# Nanobody replacements at the interface with SigM

The target was the RNA polymerase sigma factor SigM from Bacilli.

Target sequence: MNTEEVYQEYGDFIFKYLLTLTNNSQTAEELTQETFYQAIKSIDNFHNNGRAKFSTWLCAIAKNVWLQELHKEKKRKQLEESLQNEDTLSYHLEEEYFKKENKINFFKQAHQLDEKKREIIYLRLLGDLSFKEIGLIFGESENWARVTFYRAKQQLRKGGQKE

Starting nanobody, numbered sequentially along the chain: QVQLQESGGGLVQAGGSLRLSCAASGTESFPLSAGWYRQAPGKEREFVAAINWPGITNYADSVKGRFTISRDNAKNTVYLQMNSLKPEDTAVYYCAVGKRGFIYDGDFDYWGQGTQVTVSS

Predicted complex (target, then binder):
Amino acid sequence: MNTEEVYQEYGDFIFKYLLTLTNNSQTAEELTQETFYQAIKSIDNFHNNGRAKFSTWLCAIAKNVWLQELHKEKKRKQLEESLQNEDTLSYHLEEEYFKKENKINFFKQAHQLDEKKREIIYLRLLGDLSFKEIGLIFGESENWARVTFYRAKQQLRKGGQKE
Amino acid sequence: QVQLQESGGGLVQAGGSLRLSCAASGTESFPLSAGWYRQAPGKEREFVAAINWPGITNYADSVKGRFTISRDNAKNTVYLQMNSLKPEDTAVYYCAVGKRGFIYDGDFDYWGQGTQVTVSS
């Protein structure tokens, strides 16, 4: 595998894909580099277990790299909260108040659902992936991908009609 | 319905190696994620390793550097190469597979019957 040629051909595509997931160019750049590192380590699996075209396989790695980063962030945050659990009632009250505000992450999860639709639009229209391949990336069926894409397009049209 | 058959277990001296296999049947395509769990007598079942279809892996800290998970989609089989075995690795090892391809949630849909691994000191 010629790493330089692969990066030159797919680097921009993977970067923009990760940008749809992270909405942060510095993070997307870091995860792009990690994606290609993991791709090199896993290249024999691609050759021996080919299930999708190379671009789809790279997207699956990129999404997993992003999910792994989210998992590490959540675990790190939980550890920090555990280390702060030793003192007075007034501090416990403030921590529970911040935990209640973290439960308002419901709006972030609703935003993540919107980001899923943006992700599918990117993969389908710019990545030229089939709905079956998109399903593989999400761990969902081909039909789920098709329906989700259709709903994303309708929302995009409604947003355009409003202005 | 997916059926899983583990093999490759047995008795081995400390420092030795074993290779576990898990063959999946009852499906036209190999599930998107696969993993190994183990359970020692009197203990809860614990995660060992997992791999998904693009080849991303996750390992328990206790086995990193000693165990390697891999998969062969053509044979519908997942493998666990276990090197530098220790007596504390003694357990029943269970294969698990999932439809969604995630390896960090512990969300596996089908489980095997288990294969015994015994490491003598």
């Amino acid at each position: 595998m010629n790493t330089e040629e692969v990066y030159q051909e797919y680097g921009d595509f993977i970067f923009k894909y990760l940008l749809t997931l992270t909405n942060n160019s510095q993070t997307a750049e870091e995860l792009t580099q990690e994606t290609f590192y993991q791709a090199i380590k896993s290249i024999d699996n691609f050759h021996n277990n080919g299930r999708a075209k190379f671009s789809t396989w790279l997207c699956a790695i990129a999404k997993n790299v992003w999910l792994q980063e989210l998992h590490k962030e959540k675990k790190r945050k939980q550890l920090e909260e555990s280390l702060q659990n030793e003192d007075t009632l007034s501090y416990h009250l403030e921590e529970e108040y911040f935990k209640k505000e973290n439960k308002i992450n419901f709006f972030k999860q609703a935003h993540q659902l919107d980001e899923k639709k943006r992700e599918i639009i990117y993969l389908r229209l710019l990545g030229d992936l089939s709905f079956k391949e998109i399903g593989l990336i999400f761990g969902e069926s081909e039909n789920w991908a098709r329906v989700t894409f259709y709903r994303a397009k309708q929302q995009l049209r409604k947003g355009g009609q409003k202005e | 319905q997916v059926q899983l058959q583990e093999s490759g277990g047995g008795l081995v001296q400390a420092g030795g190696s074993l290779r576990l296999s898990c063959a999946a049947s009852g499906t036209e395509s190999f599930p998107l994620s696969a993993g190994w769990y183990r359970q020692a007598p009197g203990k809860e079942r614990e995660f060992v390793a997992a791999i998904n279809w693009p080849g991303i892996t996750n390992y328990a800290d206790s086995v990193k550097g000693r165990f390697t998970i891999s998969r062969d989609n053509a044979k519908n089989t997942v493998y666990l190469q276990m090197n530098s075995l220790k007596p504390e690795d003694t357990a029943v090892y269970y294969c698990a597979v999932g439809k969604r391809g995630f390896i960090y949630d512990g969300d596996f849909d089908y489980w095997g019957q288990g294969t015994q691994v015994t490491v003598s000191s």

All structures were computed rather than measured, so every effect on binding is a prediction.

## Step 1: L32→I and G55→S

The L32→I/G55→S variant was predicted to lose much of the starting design's affinity. Binder L32 (CDR1) had packed against target L136, and the backbone of G55 (CDR2) had hydrogen-bonded to target S42. The variant could not be placed reliably. Branching near the backbone at 32, or adding a side chain at 55, may have disturbed the fit.

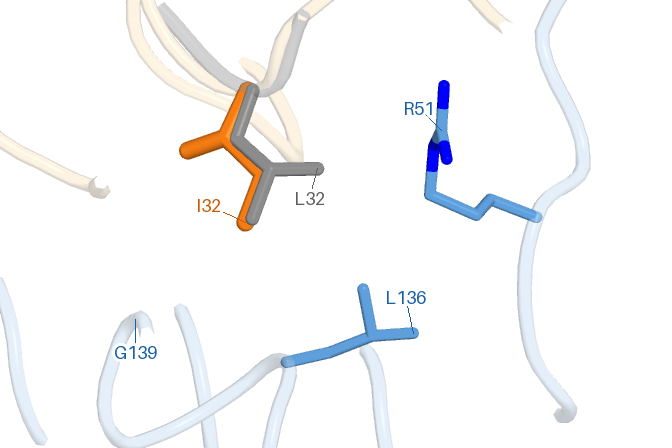
L32→I overlaid on the earlier pose near target R51, L136 and G139, with the old side chain gray, the new one orange and target residues blue. Throughout, dashed lines are the polar contacts of just the one model drawn; only those that persist from model to model count as bonds in the text.

## Step 2: N52→Q, P54→M and F102→V

With N52→Q, P54→M and F102→V, binding was expected to decrease relative to the current lead, still the starting design. In CDR2, the longer Q52 lost asparagine's hydrogen bond to target N64, while M54 kept proline's contacts with target W57 and A60 and added I61. V102 (CDR3) still touched target L67. Binder F30 gained packing on target R51, but L32 and R100 left target L136 and G139, respectively. These losses plausibly outweighed the gains.

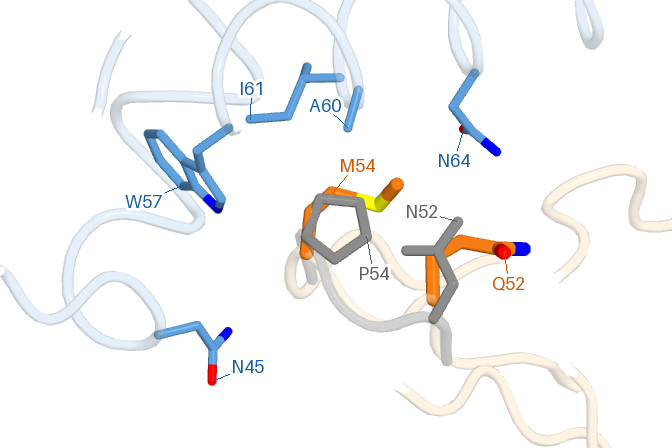
P54→M and N52→Q with target N45, W57, A60, I61 and N64.

## Step 3: L32→Q, W53→N and G55→L

As a variant of the current lead, L32→Q/W53→N/G55→L was a far weaker predicted binder. W53 (CDR2) had lain against target R51, A52, W57, A60 and L136 and hydrogen-bonded to the L136 backbone. No dependable pose emerged. Two hydrophobic side chains had become polar and the glycine had gained bulk, any of which could have been responsible.

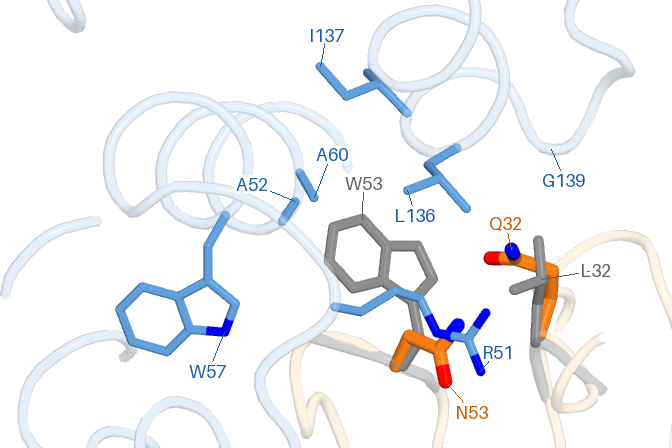
W53→N and L32→Q overlaid on the earlier pose near target A52, W57, A60 and L136.

## Step 4: L32→P, P54→R and G55→D

The L32→P/P54→R/G55→D variant was predicted to lose considerable affinity. Its position on the target was unresolved. Arginine brought a long, charged side chain to where proline had rested on target A60, and the other replacements restricted the backbone, possibly reshaping CDR1 and CDR2.

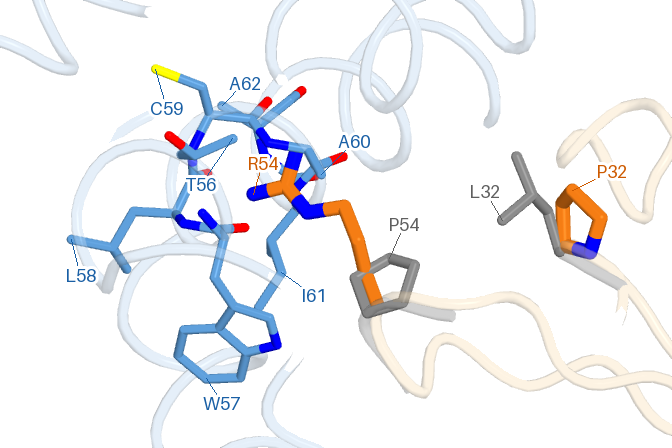
P54→R and L32→P overlaid on the earlier pose near target W57, A60 and I61.

## Step 5: P54→S, R100→N and F102→W

After P54→S, R100→N and F102→W, binding was expected to fall sharply. The original residues had packed on target A60, G139 and L67, respectively, but the variant had no credible binding geometry. Serine lacks proline's rigidity and nonpolar surface, although the CDR3 replacements could also have contributed.

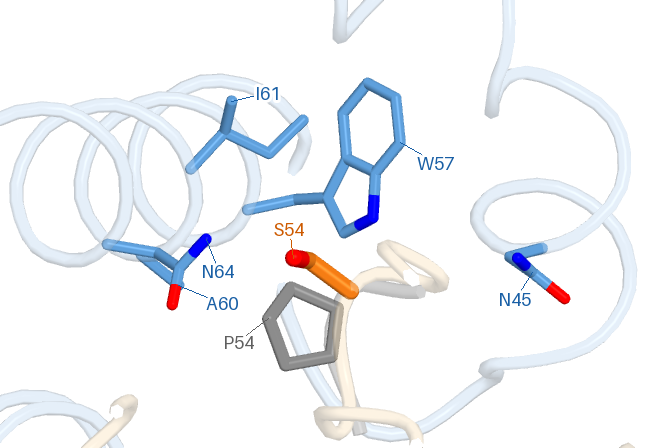
P54→S with target N45, W57, A60, I61 and N64.

## Step 6: G55→Y and Y104→F

G55→Y/Y104→F was modeled as a much weaker binder than the current lead. Y104 (CDR3) had packed against and hydrogen-bonded to target Q68, and phenylalanine lacks its hydroxyl. Tyrosine at 55 may also have crowded the approach to target S42. Without a trustworthy pose, neither explanation could be checked.

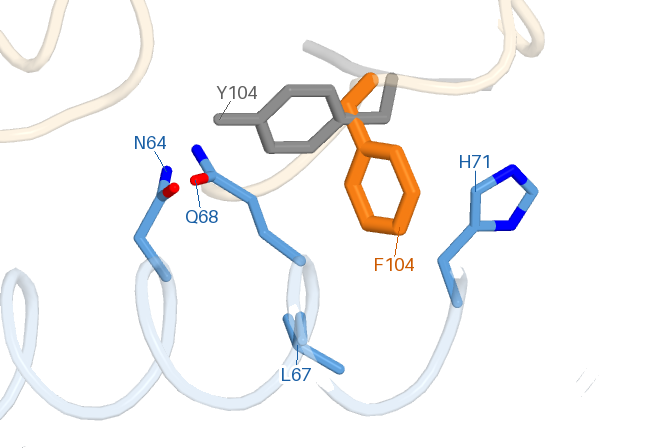
Y104→F with target N64, L67, Q68 and H71.

## Step 7: N52→H and W53→H

The N52→H/W53→H variant was predicted to suffer a large loss of affinity. No convincing complex was obtained. Histidine may have presented the wrong hydrogen-bond geometry to target N64 at 52, or too little hydrophobic surface to target A52, A60 and L136 at 53.

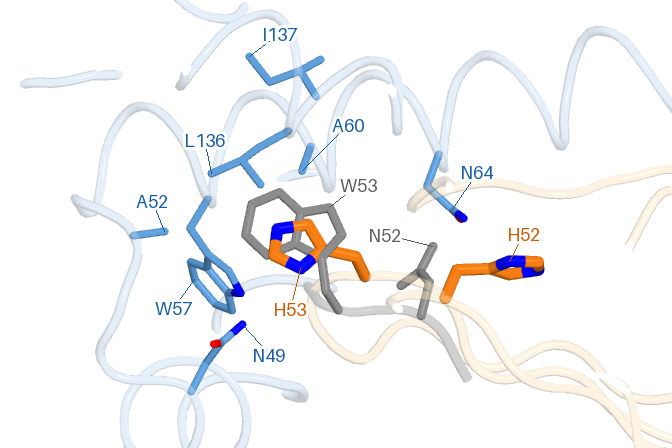
W53→H and N52→H with target A52, W57, A60, N64 and L136.

## Step 8: I56→L and Y104→E

With I56→L and Y104→E, binding was expected to increase. L56 (CDR2) kept isoleucine's packing against target Q38, I61 and N64. E104 gave up tyrosine's contacts with target Q68 and lay against H71, one helical turn further on. An acidic residue plausibly suited this lysine-rich end of the helix, although neither replacement was tested alone. The variant became the current lead.

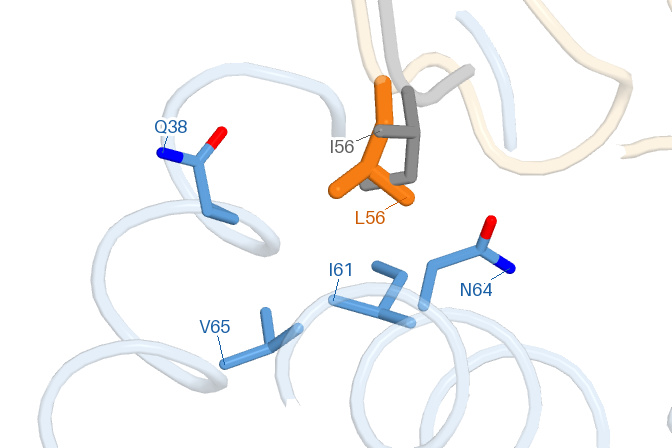
I56→L with target Q38, I61, N64 and V65.

## Step 9: F30→H, N52→S and G101→Y

As a variant of the current lead, F30→H/N52→S/G101→Y was a stronger predicted binder. The pose shifted. Whereas G101 (CDR3) had only grazed target N64, Y101 packed against K63, N64 and L67 and hydrogen-bonded to the I137 backbone. In CDR1, H30 exchanged phenylalanine's backbone bond with target R51 for packing on L136 and G139 and a bond to the L136 backbone. S52 preserved the bond to target N64.

Binder L32 gained target F138 and G139, and the F102 backbone bonded to target N64, while binder W53 lost target N49, R51 and W57. Rings that both pack and hydrogen-bond probably suited this mixed surface, but the gain could not be assigned to one replacement. All three were carried forward.

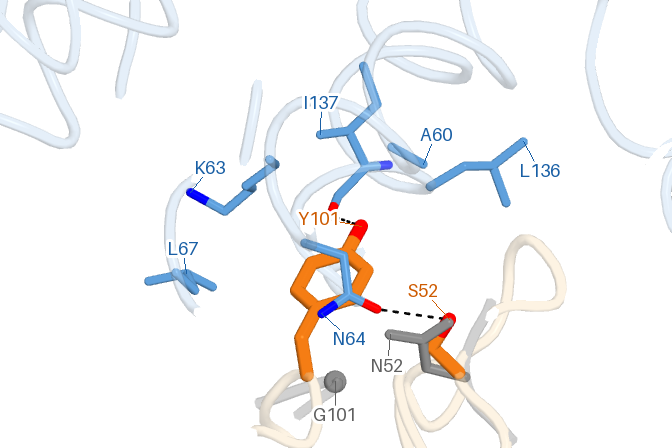
G101→Y and N52→S, with the old binder overlaid on the new pose, near target K63, N64, L67 and I137.

## Step 10: P54→V, L56→Y and Y101→S

The P54→V/L56→Y/Y101→S variant was predicted to lose substantial affinity. S101 retained none of tyrosine's steady contacts. V54 traded packing on target A60 for W57 and added a backbone bond to N45, while Y56 traded target I61 for V65. Binder L32 and F102 also lost the contacts gained in step 9. New contacts from binder P31 and N73 apparently did not offset these losses.

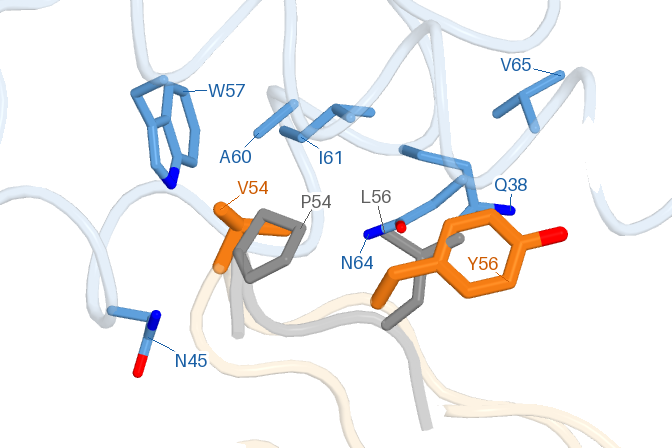
P54→V and L56→Y with target Q38, N45, W57, A60, I61, N64 and V65.

## Step 11: R100→E and F102→I

After R100→E and F102→I, binding was expected to stay about level with the current lead, which was retained. Neither arginine nor glutamate at 100 engaged the target steadily, which may explain why charge reversal was tolerated. I102 lost the backbone bond to target N64 and took over packing on target H71 from binder I103.

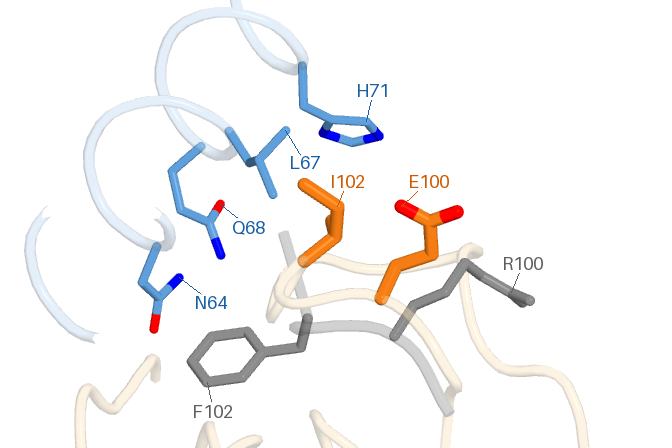
F102→I and R100→E with target N64, L67, Q68 and H71.

## Step 12: W53→F, P54→F and E104→Y

W53→F/P54→F/E104→Y was a far weaker predicted binder than the current lead. It had no well-defined pose. In the lead, E104 hydrogen-bonded to target H71 and formed a salt bridge with K75, which neutral tyrosine cannot make. A smaller ring at 53 and a bulkier residue at 54 may also have spoiled packing around target A60.

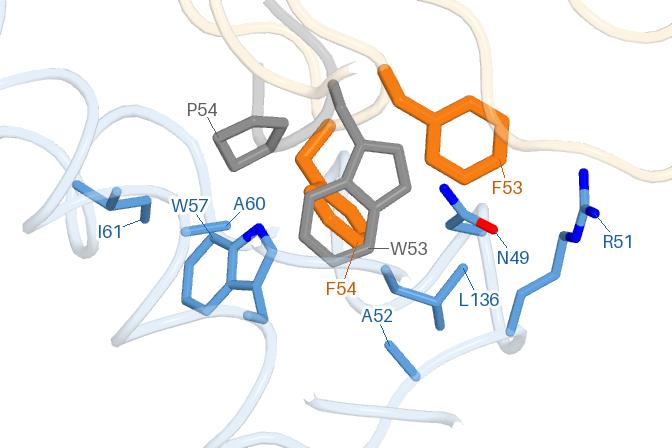
P54→F and W53→F with target A52, W57, A60, I61 and L136.

## Step 13: W53→Y and P54→L

The W53→Y/P54→L variant was predicted to lose much of the lead's affinity. Its placement was uncertain even though the replacements were aromatic and aliphatic, like the originals. This suggested that the target surface formed by A52, A60, I61 and L136 depended on the particular shape of tryptophan, proline or both.

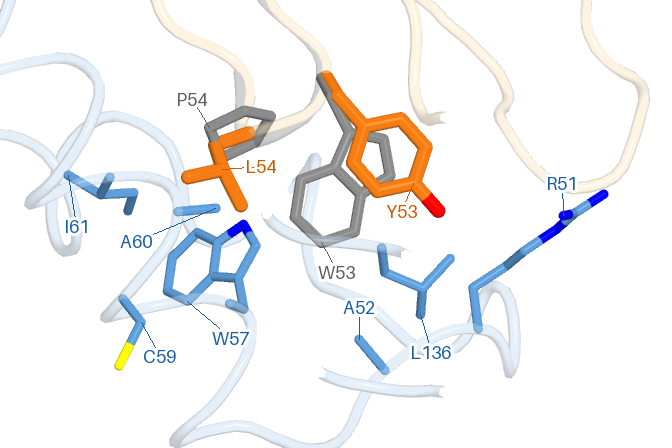
P54→L and W53→Y overlaid on the earlier pose near target A52, W57, A60, I61 and L136.

## Step 14: S29→G and G55→L

With S29→G and G55→L, binding was expected to decrease steeply. S29 (CDR1) had hydrogen-bonded to the backbone of target G139 and touched E140. Like each earlier variant lacking G55, this one could not be positioned reliably. Limited room beside target S42, or a loop conformation requiring glycine, would explain the pattern, although G55 was never replaced alone.

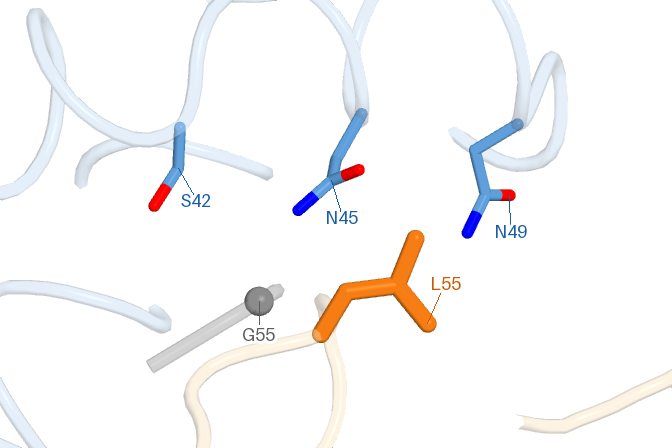
G55→L with target S42, N45 and N49.

## Step 15: I103→S and E104→L

I103→S/E104→L was modeled as a much weaker binder than the current lead. In CDR3, S103 lost isoleucine's packing on target Q68 and H71. L104 covered those residues instead, but lacked glutamate's hydrogen bond to H71 and salt bridge with K75. The backbone bonds from binder G55 and F102 also disappeared. Nonpolar contact at 104 apparently could not make up the difference.

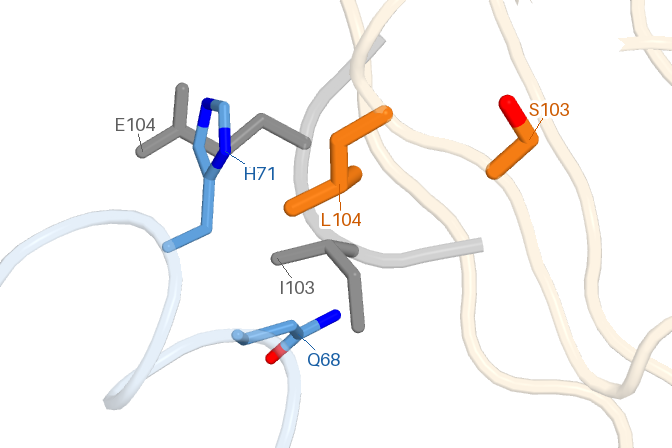
E104→L and I103→S, with the old binder overlaid on the new pose, near target Q68 and H71.

## Step 16: L56→W and F102→L

The L56→W/F102→L variant was predicted to lose a great deal of affinity. W56 kept target I61 and N64 but lost Q38, and L102 no longer bonded to N64. Binder S52 also lost its bond to target N64, and the G55 backbone switched from target S42 to N45. The bulky indole may have displaced CDR2.

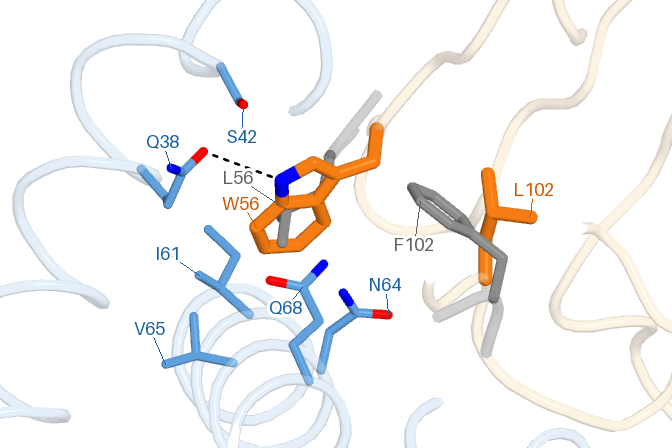
L56→W and F102→L with target Q38, S42, I61, N64, V65 and Q68.

## Step 17: L56→I and F102→G

After L56→I and F102→G, binding was expected to remain roughly unchanged, and the lead was kept. I56 reproduced leucine's contacts, hinting that the gain in step 8 owed more to E104. G102 made no lasting contact, suggesting that the phenyl ring was dispensable. Binder R100 engaged target L136 and G139, perhaps compensating for packing lost there by binder H30 and L32.

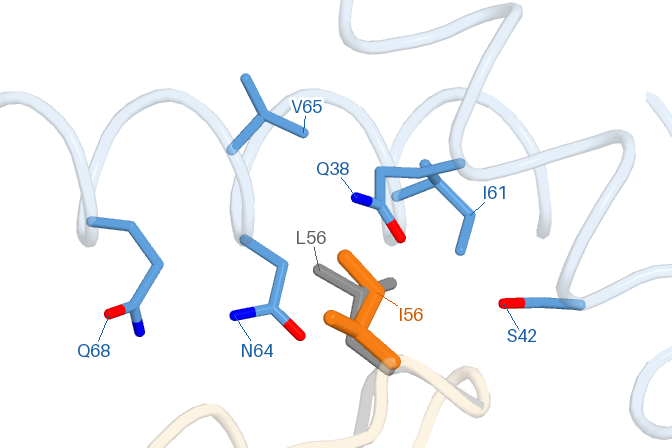
L56→I with target Q38, S42, I61, N64, V65 and Q68.

## Step 18: I51→T, Y101→M and I103→L

As a variant of the current lead, I51→T/Y101→M/I103→L was a far weaker predicted binder. The pose shifted. M101 touched target A60 and I137 but lost tyrosine's hydrogen bond and its packing on K63, N64 and L67. L103 left target Q68 and H71, while T51 (CDR2) gave up only a marginal contact with target N45. The CDR3 replacements therefore seemed the likelier cause.

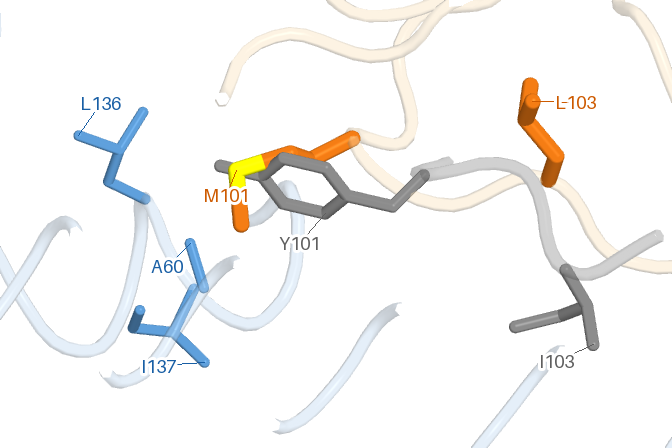
Y101→M and I103→L, with the old binder overlaid on the new pose, near target A60, L136 and I137.

## Final design

The best design was that of step 9, carrying F30→H, N52→S, I56→L, G101→Y and Y104→E. It was predicted to bind far more strongly than the starting nanobody, with a confidently modeled interface.

Final sequence: QVQLQESGGGLVQAGGSLRLSCAASGTESHPLSAGWYRQAPGKEREFVAAISWPGLTNYADSVKGRFTISRDNAKNTVYLQMNSLKPEDTAVYYCAVGKRYFIEDGDFDYWGQGTQVTVSS

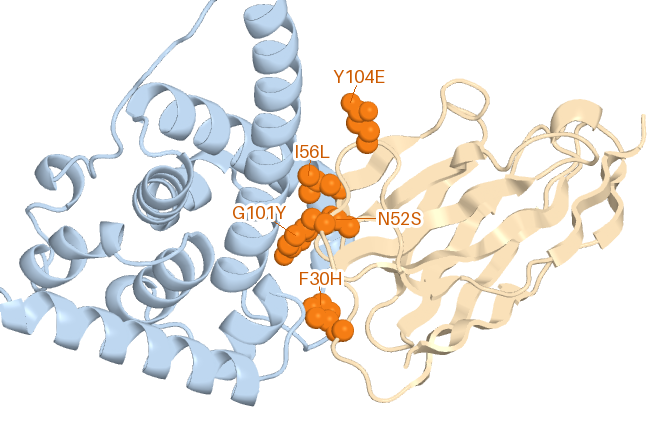
The final complex, with the target pale blue, the binder pale orange and side chains that differ from the start as orange spheres.

## What the predictions favor against SigM

Because replacements were always combined, single-position preferences remained inferences. In CDR2, the predictions favored W53 against target A52, A60 and L136, P54 against target A60 and I61, and G55 beside target S42. Flanking these, they favored a short hydrogen-bonding residue at 52 for target N64, and leucine or isoleucine at 56 for target Q38, I61 and N64.

In CDR3, they favored tyrosine at 101 to link target K63, N64 and L67 with the I137 backbone, isoleucine at 103 against target Q68 and H71, and glutamate at 104 for target H71 and K75. In CDR1, polar S29 and H30 bonded to the target backbone at G139 and L136, while hydrophobic L32 covered target F138 and G139. Positions 100 and 102 appeared the most tolerant.

The predictions argued against any side chain at 55, replacement of W53 or P54, large aromatics at 56, and loss of the tyrosine at 101 or the negative charge at 104.